# Fitting a minibinder to a phage tail protein

The target is a phage tail protein from Snodgrassella, possibly a single domain of it. Its binding site consists mostly of loops and mixes charged side chains with nonpolar patches.

Target sequence: MDIFNRDWIPDRDMGVEDSSDAVKVIQFGGGVVQLIPLRAGSPLKVYSLAFTRKPATIKAIEDFLNQHTGKRFLWEPPLENRQIIVIHSDKSIKKTGFEDVLSVKFTEVAI

Starting minibinder, 73 residues: PSEPQLRDYAEVMIEGVRRLGIDPRSVLSPEAFRRAAREIRRRAGQPPEARRLQDPEFVRRAIEVMREILAAQ

In silico complex, binder last:
């Protein structure tokens, strides 16, 4: 499993959200409700990232992501001191003629 | 910003300044740095003002990295 390069540090203001399927609600007759976590342990995360870097670095990130479309890869989120398994979606690139900006979503996956 | 991010920015500044026909060593002061960055952005069809250019710490750190890169050439 390939590793997202550790020098590709995202812009500071990344978004982090819990997965929407963290809990399953089970309703019994008579109004009893039980909540079952869909995943044991910590909720899976969704990260909204931006990379503002020179064009050559953005090209390298783009190439890595294109090679991992629909594939899992390892990533170390900033300041979390852990390596997680992610897939990417919603990649877009804004070319400015100076620094380019790559925006992407990383979704944590189990296993 | 992180050190890799600053290095990328400094490289883009050096290249941009050279394309203006200016010696990159002549823009290692905050005022000259900001003027050059605004002109590079204007020629690229971008707003010459950028929030990060108003941050003295960013400008200082970027100039330090530029100096390091130029000294190594």
């Amino acid at each position: 499993m390939d590793i997202f390069n550790r020098d590709w540090i995202p812009d500071r203001d990344m978004g982090v959200e819990d997965s929407s399927d963290a809990v399953k609600v089970i309703q019994f007759g008579g109004g009893v409700v039980q909540l079952i976590p869909l995943r044991a342990g910590s909720p899976l995360k969704v990260y909204s990232l931006a990379f503002t870097r020179k064009p050559a670095t953005i090209k390298a990130i783009e190439d890595f992501l294109n090679q991992h479309t629909g594939k899992r890869f390892l990533w170390e989120p900033p300041l979390e001191n852990r390596q997680i398994i992610v897939i990417h979606s919603d990649k877009s690139i804004k070319k400015t003629g100076f620094e380019d900006v790559l925006s992407v979503k990383f979704t944590e996956v189990a296993i | 910003p992180s050190e890799p991010q600053l290095r990328d920015y400094a490289e883009v500044m050096i290249e941009g300044v050279r394309r203006l026909g200016i010696d990159p060593r002549s823009v290692l002061s905050p005022e000259a740095f900001r003027r050059a960055a605004r002109e590079i952005r204007r020629r690229a069809g971008q707003p010459p003002e950028a929030r990060r250019l108003q941050d003295p710490e960013f400008v200082r750190r970027a100039i330090e990295v530029m100096r390091e890169i130029l000294a190594a050439q």

All structures and outcomes described here are computed predictions, and none comes from an experiment.

Initially, the binder's first helix meets the target's Arg53, Lys54 and Phe98, while its second helix and following loop reach the target's Thr96 to Glu99 stretch. Each variant is built on and compared with the baseline, the best design so far.

## The first helix and the loop after helix 2

Q: What happens with Pro1→Ala and Ser2→Phe at the binder's N-terminus, plus Gln46→Ser and Arg52→Leu in its loop?

A: The set is predicted to be very harmful. Pro1 and Ser2 only graze the target, whereas Gln46 hydrogen-bonds to target Thr96 and Arg52 forms a salt bridge with target Glu99. Serine has less reach and leucine no charge, which may explain why the variant cannot be placed reliably.

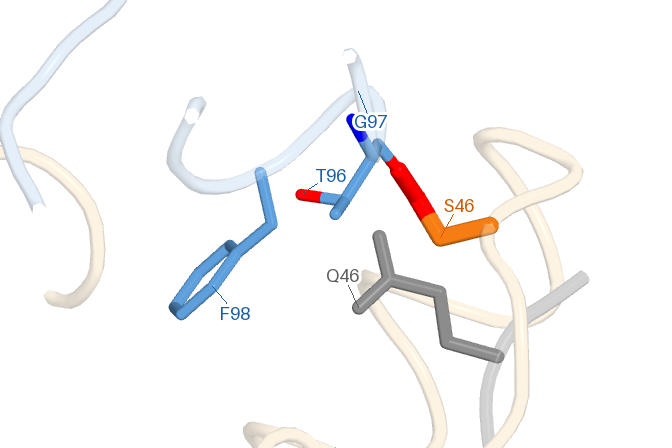
Gln46→Ser, with the old side chain gray, the new one orange, and target Thr96, Gly97 and Phe98 blue. Dashes in these pictures mark polar contacts in a single prediction; the discussion ignores those that don't recur across predictions.

Q: How about Pro4→Phe, Asp8→Glu and Tyr9→Met in helix 1, with Arg52→Gln?

A: Severe harm is predicted, with no dependable binding geometry. The baseline's Asp8 pairs with target Arg53 and Lys54 and hydrogen-bonds to target Thr57, while its Tyr9 rests on target Phe98 and Glu99. Glutamate keeps the charge but may overshoot these partners, although any of the substitutions could be responsible.

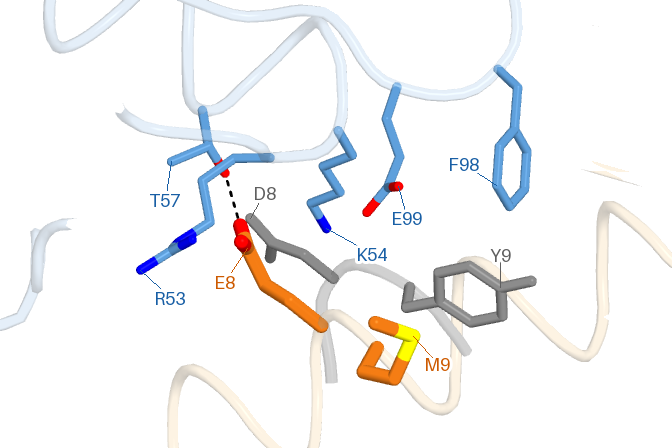
Asp8→Glu and Tyr9→Met beside target Arg53, Lys54, Thr57, Phe98 and Glu99.

Q: What if only the loop changes, through Gln46→Val and Arg52→Leu?

A: This pair is also predicted to be very harmful, leaving the binder's position uncertain. Nonpolar side chains can supply neither the hydrogen bond to target Thr96 nor the salt bridge to target Glu99, and this variant cannot tell those losses apart.

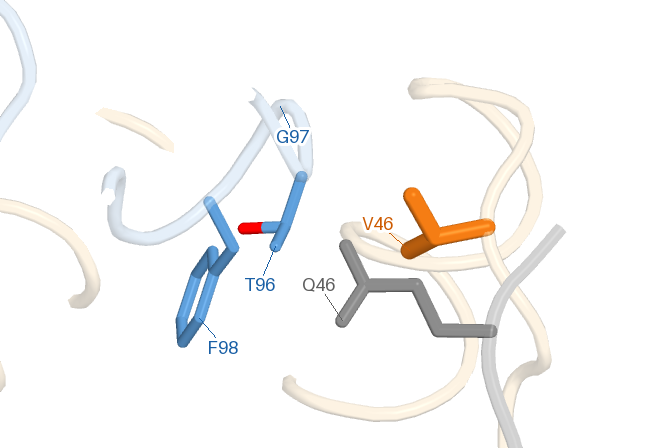
Gln46→Val beside target Thr96, Gly97 and Phe98.

Q: What does Pro4→Ile do alone, at the start of helix 1?

A: It is predicted to do great harm, and no convincing complex forms. Pro4 only brushes target Asp7, Ile9 and Arg53, so contacts do not explain the result. Perhaps a bulky, branched side chain fits poorly here.

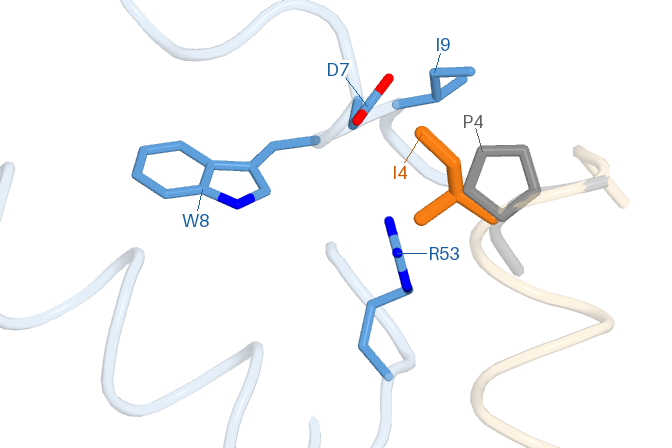
Pro4→Ile, overlaid on the baseline pose, near target Asp7, Trp8, Ile9 and Arg53.

Q: How do Gln5→Ala and Asp8→Ala fare in the same helix?

A: They are predicted to be harmful, and the placement becomes unreliable. Gln5 hydrogen-bonds to the backbone of target Ile9, and Asp8 engages target Arg53, Lys54 and Thr57. Methyl groups cannot replace that polar chemistry, a likely cause.

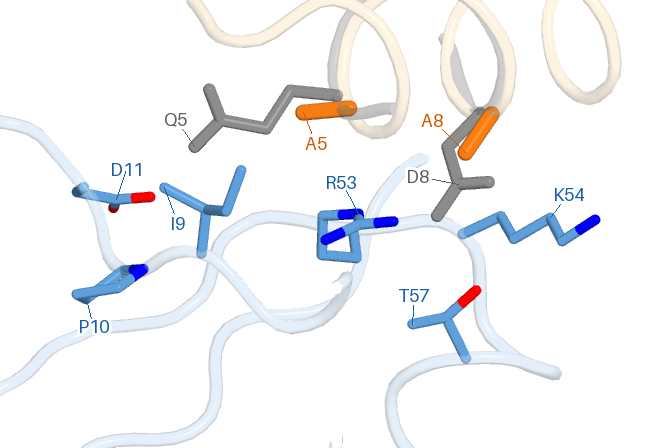
Gln5→Ala and Asp8→Ala, overlaid on the baseline pose, near target Ile9, Arg53, Lys54 and Thr57.

Q: And Val12→Trp, further along helix 1?

A: The prediction is very harmful. Val12 nestles against target Lys54 and Phe98. The variant has no trustworthy pose, but the large indole ring probably needs more room than this spot offers.

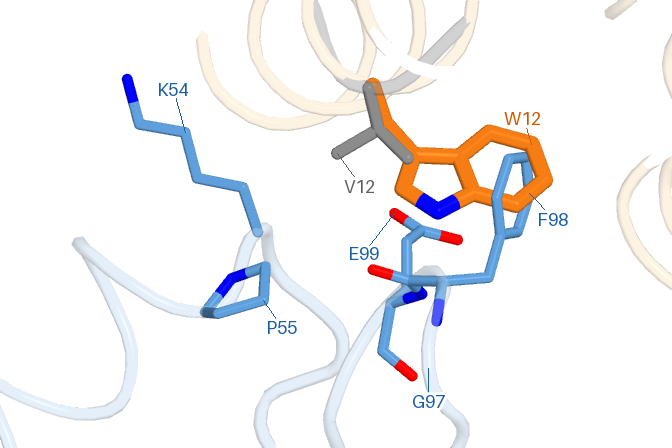
Val12→Trp, overlaid on the baseline pose, among target Lys54, Pro55, Gly97, Phe98 and Glu99.

Q: What follows from Pro1→Tyr at the binder's tip?

A: It is predicted to be harmless but no real improvement, so the baseline stays. Proline skims target Arg12 and tyrosine finds no lasting partner, suggesting that this position contributes little.

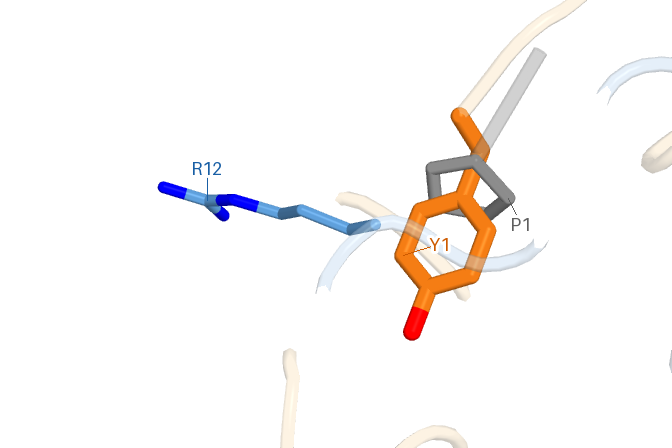
Pro1→Tyr near target Arg12.

## Around the target's Phe98 and Glu99

Q: What comes of combining Tyr9→Phe in helix 1 with Arg52→Leu in the loop?

A: The combination is predicted to be very harmful, with no reliable placement. Both original residues touch target Glu99, Tyr9 by packing and Arg52 by charge pairing. A hydroxyl and a positive charge vanish together, so this variant alone cannot assign blame.

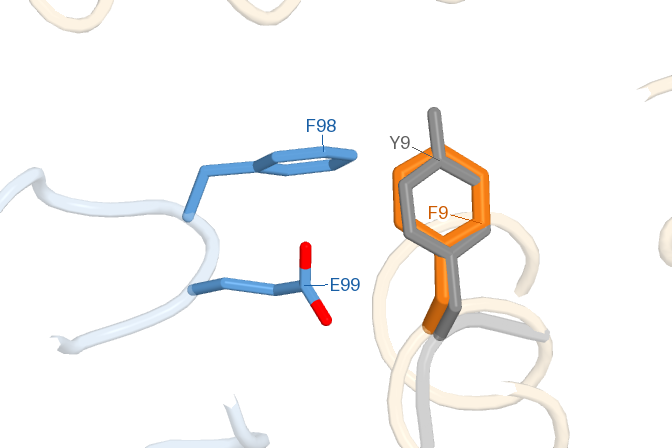
Tyr9→Phe, overlaid on the baseline pose, beside target Phe98 and Glu99.

Q: What about Asp8→Lys in helix 1, Ala44→Leu in helix 2 and Gln46→Met in the loop?

A: Predicted harm is again large, and the complex is poorly defined. Ala44 originally grazes target Thr96 and Gly97, and Gln46 hydrogen-bonds to that threonine. Putting a positive charge where Asp8 faces target Arg53 and Lys54 plausibly causes repulsion, though that substitution is not isolated.

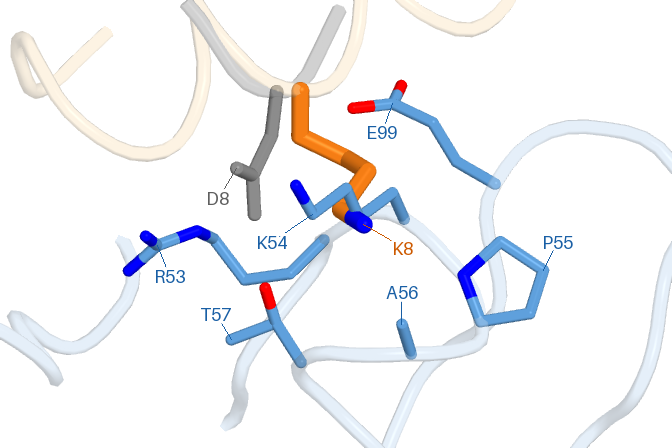
Asp8→Lys, overlaid on the baseline pose, near target Arg53, Lys54 and Thr57.

Q: How does Tyr9→Phe behave by itself?

A: It is predicted to be helpful and enters the baseline. Tyrosine packs against target Phe98 and Glu99, phenylalanine only against Glu99, so contacts offer no clear reason. The ring may be easier to bury without its hydroxyl. Since adding Arg52→Leu to this very sequence is strongly harmful, the binder's Arg52 evidently matters.

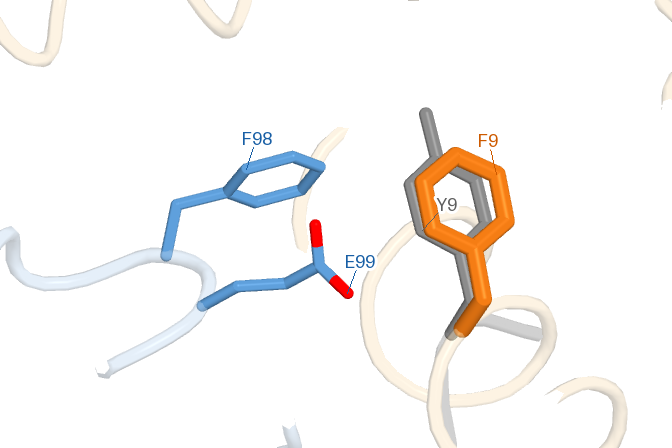
Tyr9→Phe beside target Phe98 and Glu99.

Q: What results from Gln5→Glu, Ile40→Leu and Val65→Ile, one in each helix, plus Gln46→Leu in the loop?

A: Together they are predicted to be helpful, and all are carried forward. Glu5 still lies against target Ile9 and Arg53 but lacks glutamine's hydrogen bonds to the target backbone. Leu40 keeps the contact with target Phe98, Leu46 reaches target Lys94 as well as Thr96, and position 65 stays off the interface.

Elsewhere, binder Arg41 gains a salt bridge to target Glu99, binder Ala44 settles on target Thr96, and binder Gly45 makes a backbone hydrogen bond to target Lys94. Helix 2 and the loop seem better seated, but no single substitution can take the credit.

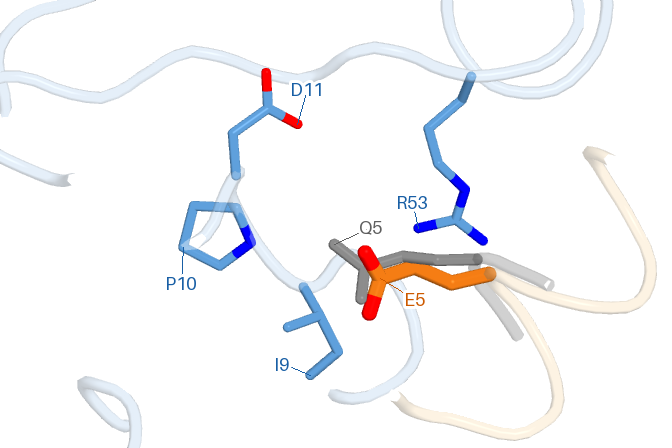
Gln5→Glu near target Ile9, Pro10, Asp11 and Arg53.

## Along helix 1

Q: Where do Asp8→Gln, Val12→Ile and Met13→Val lead?

A: They are predicted to be very harmful, yielding no credible pose. Glutamine cannot reproduce Asp8's salt bridges to target Arg53 and Lys54, and isoleucine adds bulk where Val12 meets target Lys54 and Phe98. Either could matter, as could replacing Met13, which lightly touches target Phe98, with a poorer helix former.

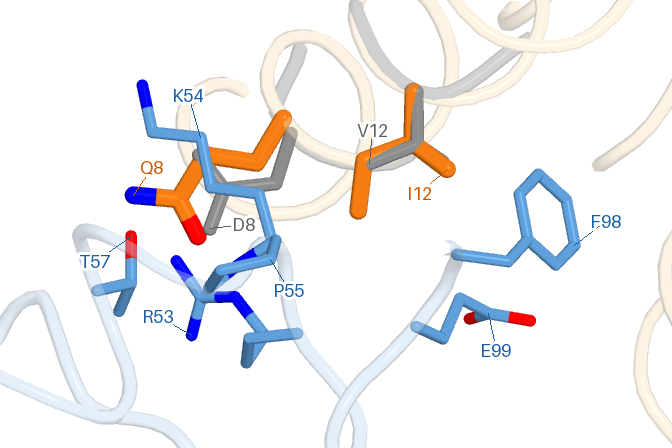
Val12→Ile and Asp8→Gln, overlaid on the baseline pose, near target Arg53, Lys54, Thr57 and Phe98.

Q: What is the effect of Pro4→Ala, Leu6→Val and Leu20→Lys?

A: This trio, predicted to be helpful, joins the baseline. Like proline, Ala4 touches target Asp7 and makes a backbone hydrogen bond to target Arg53. Binder positions 6 and 20 have no persistent target contact before or after. Binder Phe9 gains packing against target Phe98, hinting at an indirect adjustment of the helix.

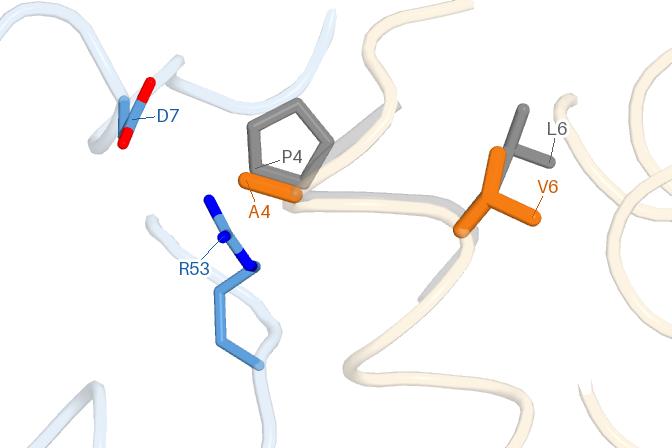
Pro4→Ala and Leu6→Val with target Asp7 and Arg53.

## The end of helix 2 and its loop

Q: How does the binder respond to Glu5→Gln in helix 1, Ala44→Leu in helix 2 and Arg51→Lys in the loop?

A: The variant is predicted to be very harmful. Gln5 keeps target Arg53 but loses Ile9, and Leu44 meets target Gly97 and Phe98 instead of Thr96. Lys51 gives up arginine's packing on target Arg12 and salt bridge to target Asp13. Binder Ala4 also loses its contacts, and binder Arg19 its hydrogen bond to the target's Gly97 backbone, suggesting that the whole binder shifts.

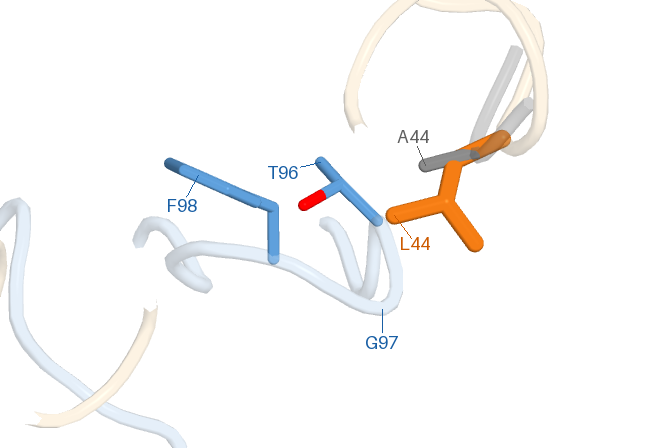
Ala44→Leu, with the baseline overlaid on the new pose, beside target Thr96, Gly97 and Phe98.

Q: What of Leu40→Val and Ala44→Lys, both in helix 2?

A: These are predicted to be harmful. Val40 still touches target Phe98, but Lys44 loses alanine's contact with target Thr96. Despite new packing elsewhere, binder Arg41, Gly45 and Arg52 lose their polar links to target Glu99, Lys94 and Asp11, respectively. A long side chain at position 44 may hinder close approach, though valine could contribute.

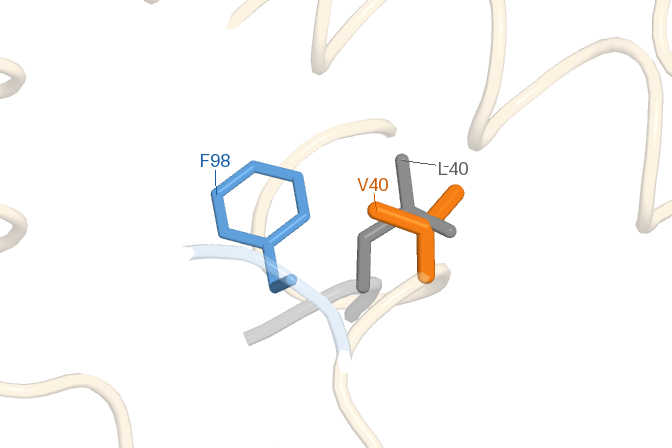
Leu40→Val, with the baseline overlaid on the new pose, beside target Phe98.

Q: And Glu5→Asp and Ala44→His in the helices, with Leu46→Ile and Arg51→Thr in the loop?

A: The group is predicted to be very harmful. Asp5 trades packing on target Ile9 for a salt bridge to target Arg53. His44 and Ile46 spread from target Thr96 onto Phe98 and its neighbors, while Thr51 lets go of target Arg12 and Asp13. Meanwhile, binder Ala4 loses its backbone hydrogen bond, and binder Phe9 and Val12 part from target Phe98 and Lys54, respectively. The added contacts apparently do not repay the disturbance to helix 1.

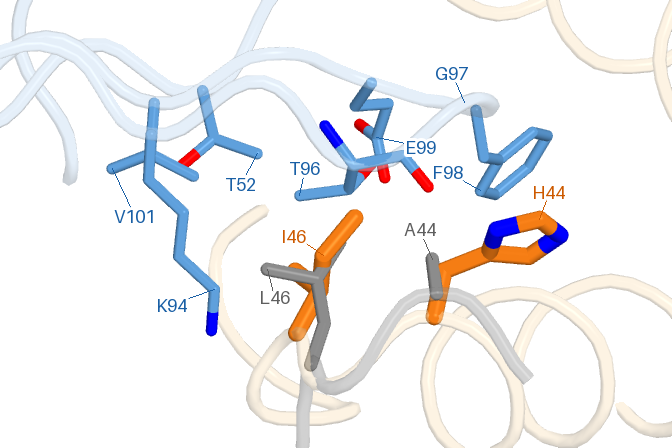
Leu46→Ile and Ala44→His near target Lys94, Thr96, Gly97, Phe98 and Glu99.

Q: What do the loop substitutions Ala50→Ser and Arg51→Ala bring?

A: They are predicted to be helpful, and both are kept. Position 50 holds no stable target contact either way. Ala51 still rests on target Arg12, sacrificing the salt bridge to target Asp13 but removing a positive charge beside that arginine. Binder Arg52 exchanges target Glu99 for a hydrogen bond to the target's Ile9 backbone, and nears the like-charged target Arg53. Relieved repulsion at position 51 may contribute, but the harmful Thr51 variant also removes that charge, and Ser50's role is not isolated.

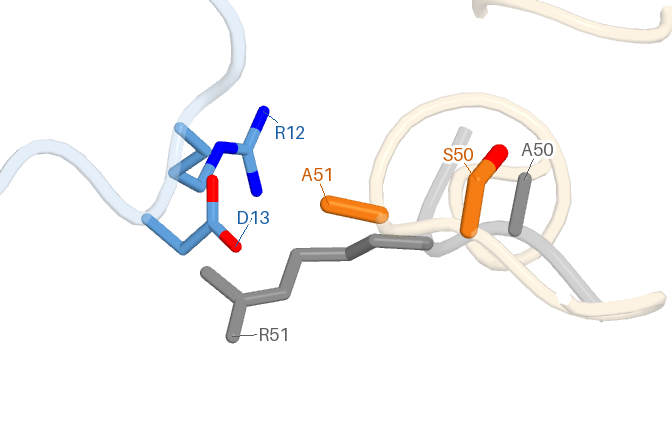
Arg51→Ala and Ala50→Ser near target Arg12 and Asp13.

## The whole interface

This last baseline is the best design overall, predicted to be far better than the start. It carries Pro4→Ala, Gln5→Glu, Leu6→Val, Tyr9→Phe, Leu20→Lys, Ile40→Leu, Gln46→Leu, Ala50→Ser, Arg51→Ala and Val65→Ile.

Final sequence: PSEAEVRDFAEVMIEGVRRKGIDPRSVLSPEAFRRAARELRRRAGLPPESARLQDPEFVRRAIEIMREILAAQ

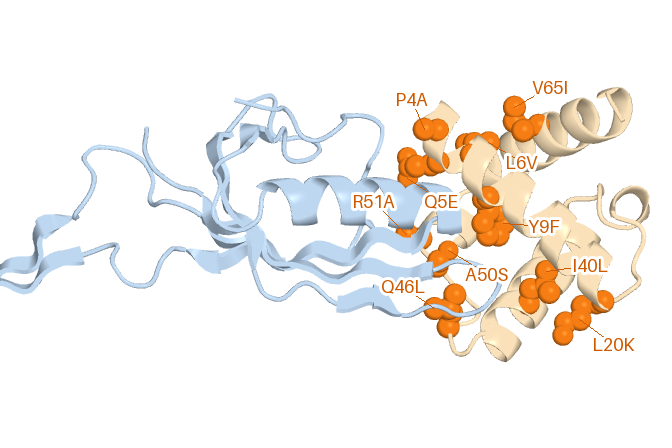
The final complex, with the target pale blue, the binder pale orange and side chains that differ from the start as orange spheres.

The predictions favor a binder that surrounds target Phe98 with nonpolar side chains, here Phe9, Val12, Met13 and Leu40. Beside that cluster they favor acids, binder Asp8 and Glu11, facing the basic patch of target Arg53 and Lys54. Binder Ala44 and Leu46 cover target Thr96, while binder Arg41 and Arg52 pair with target Glu99 and Asp11, respectively. Alanine suits binder positions 4 and 51.

The clearest things to avoid in the binder are isoleucine at 4, tryptophan at 12 and leucine at 52. On the weaker evidence of combined substitutions, the predictions also favor leaving Asp8 intact and keeping position 44 small.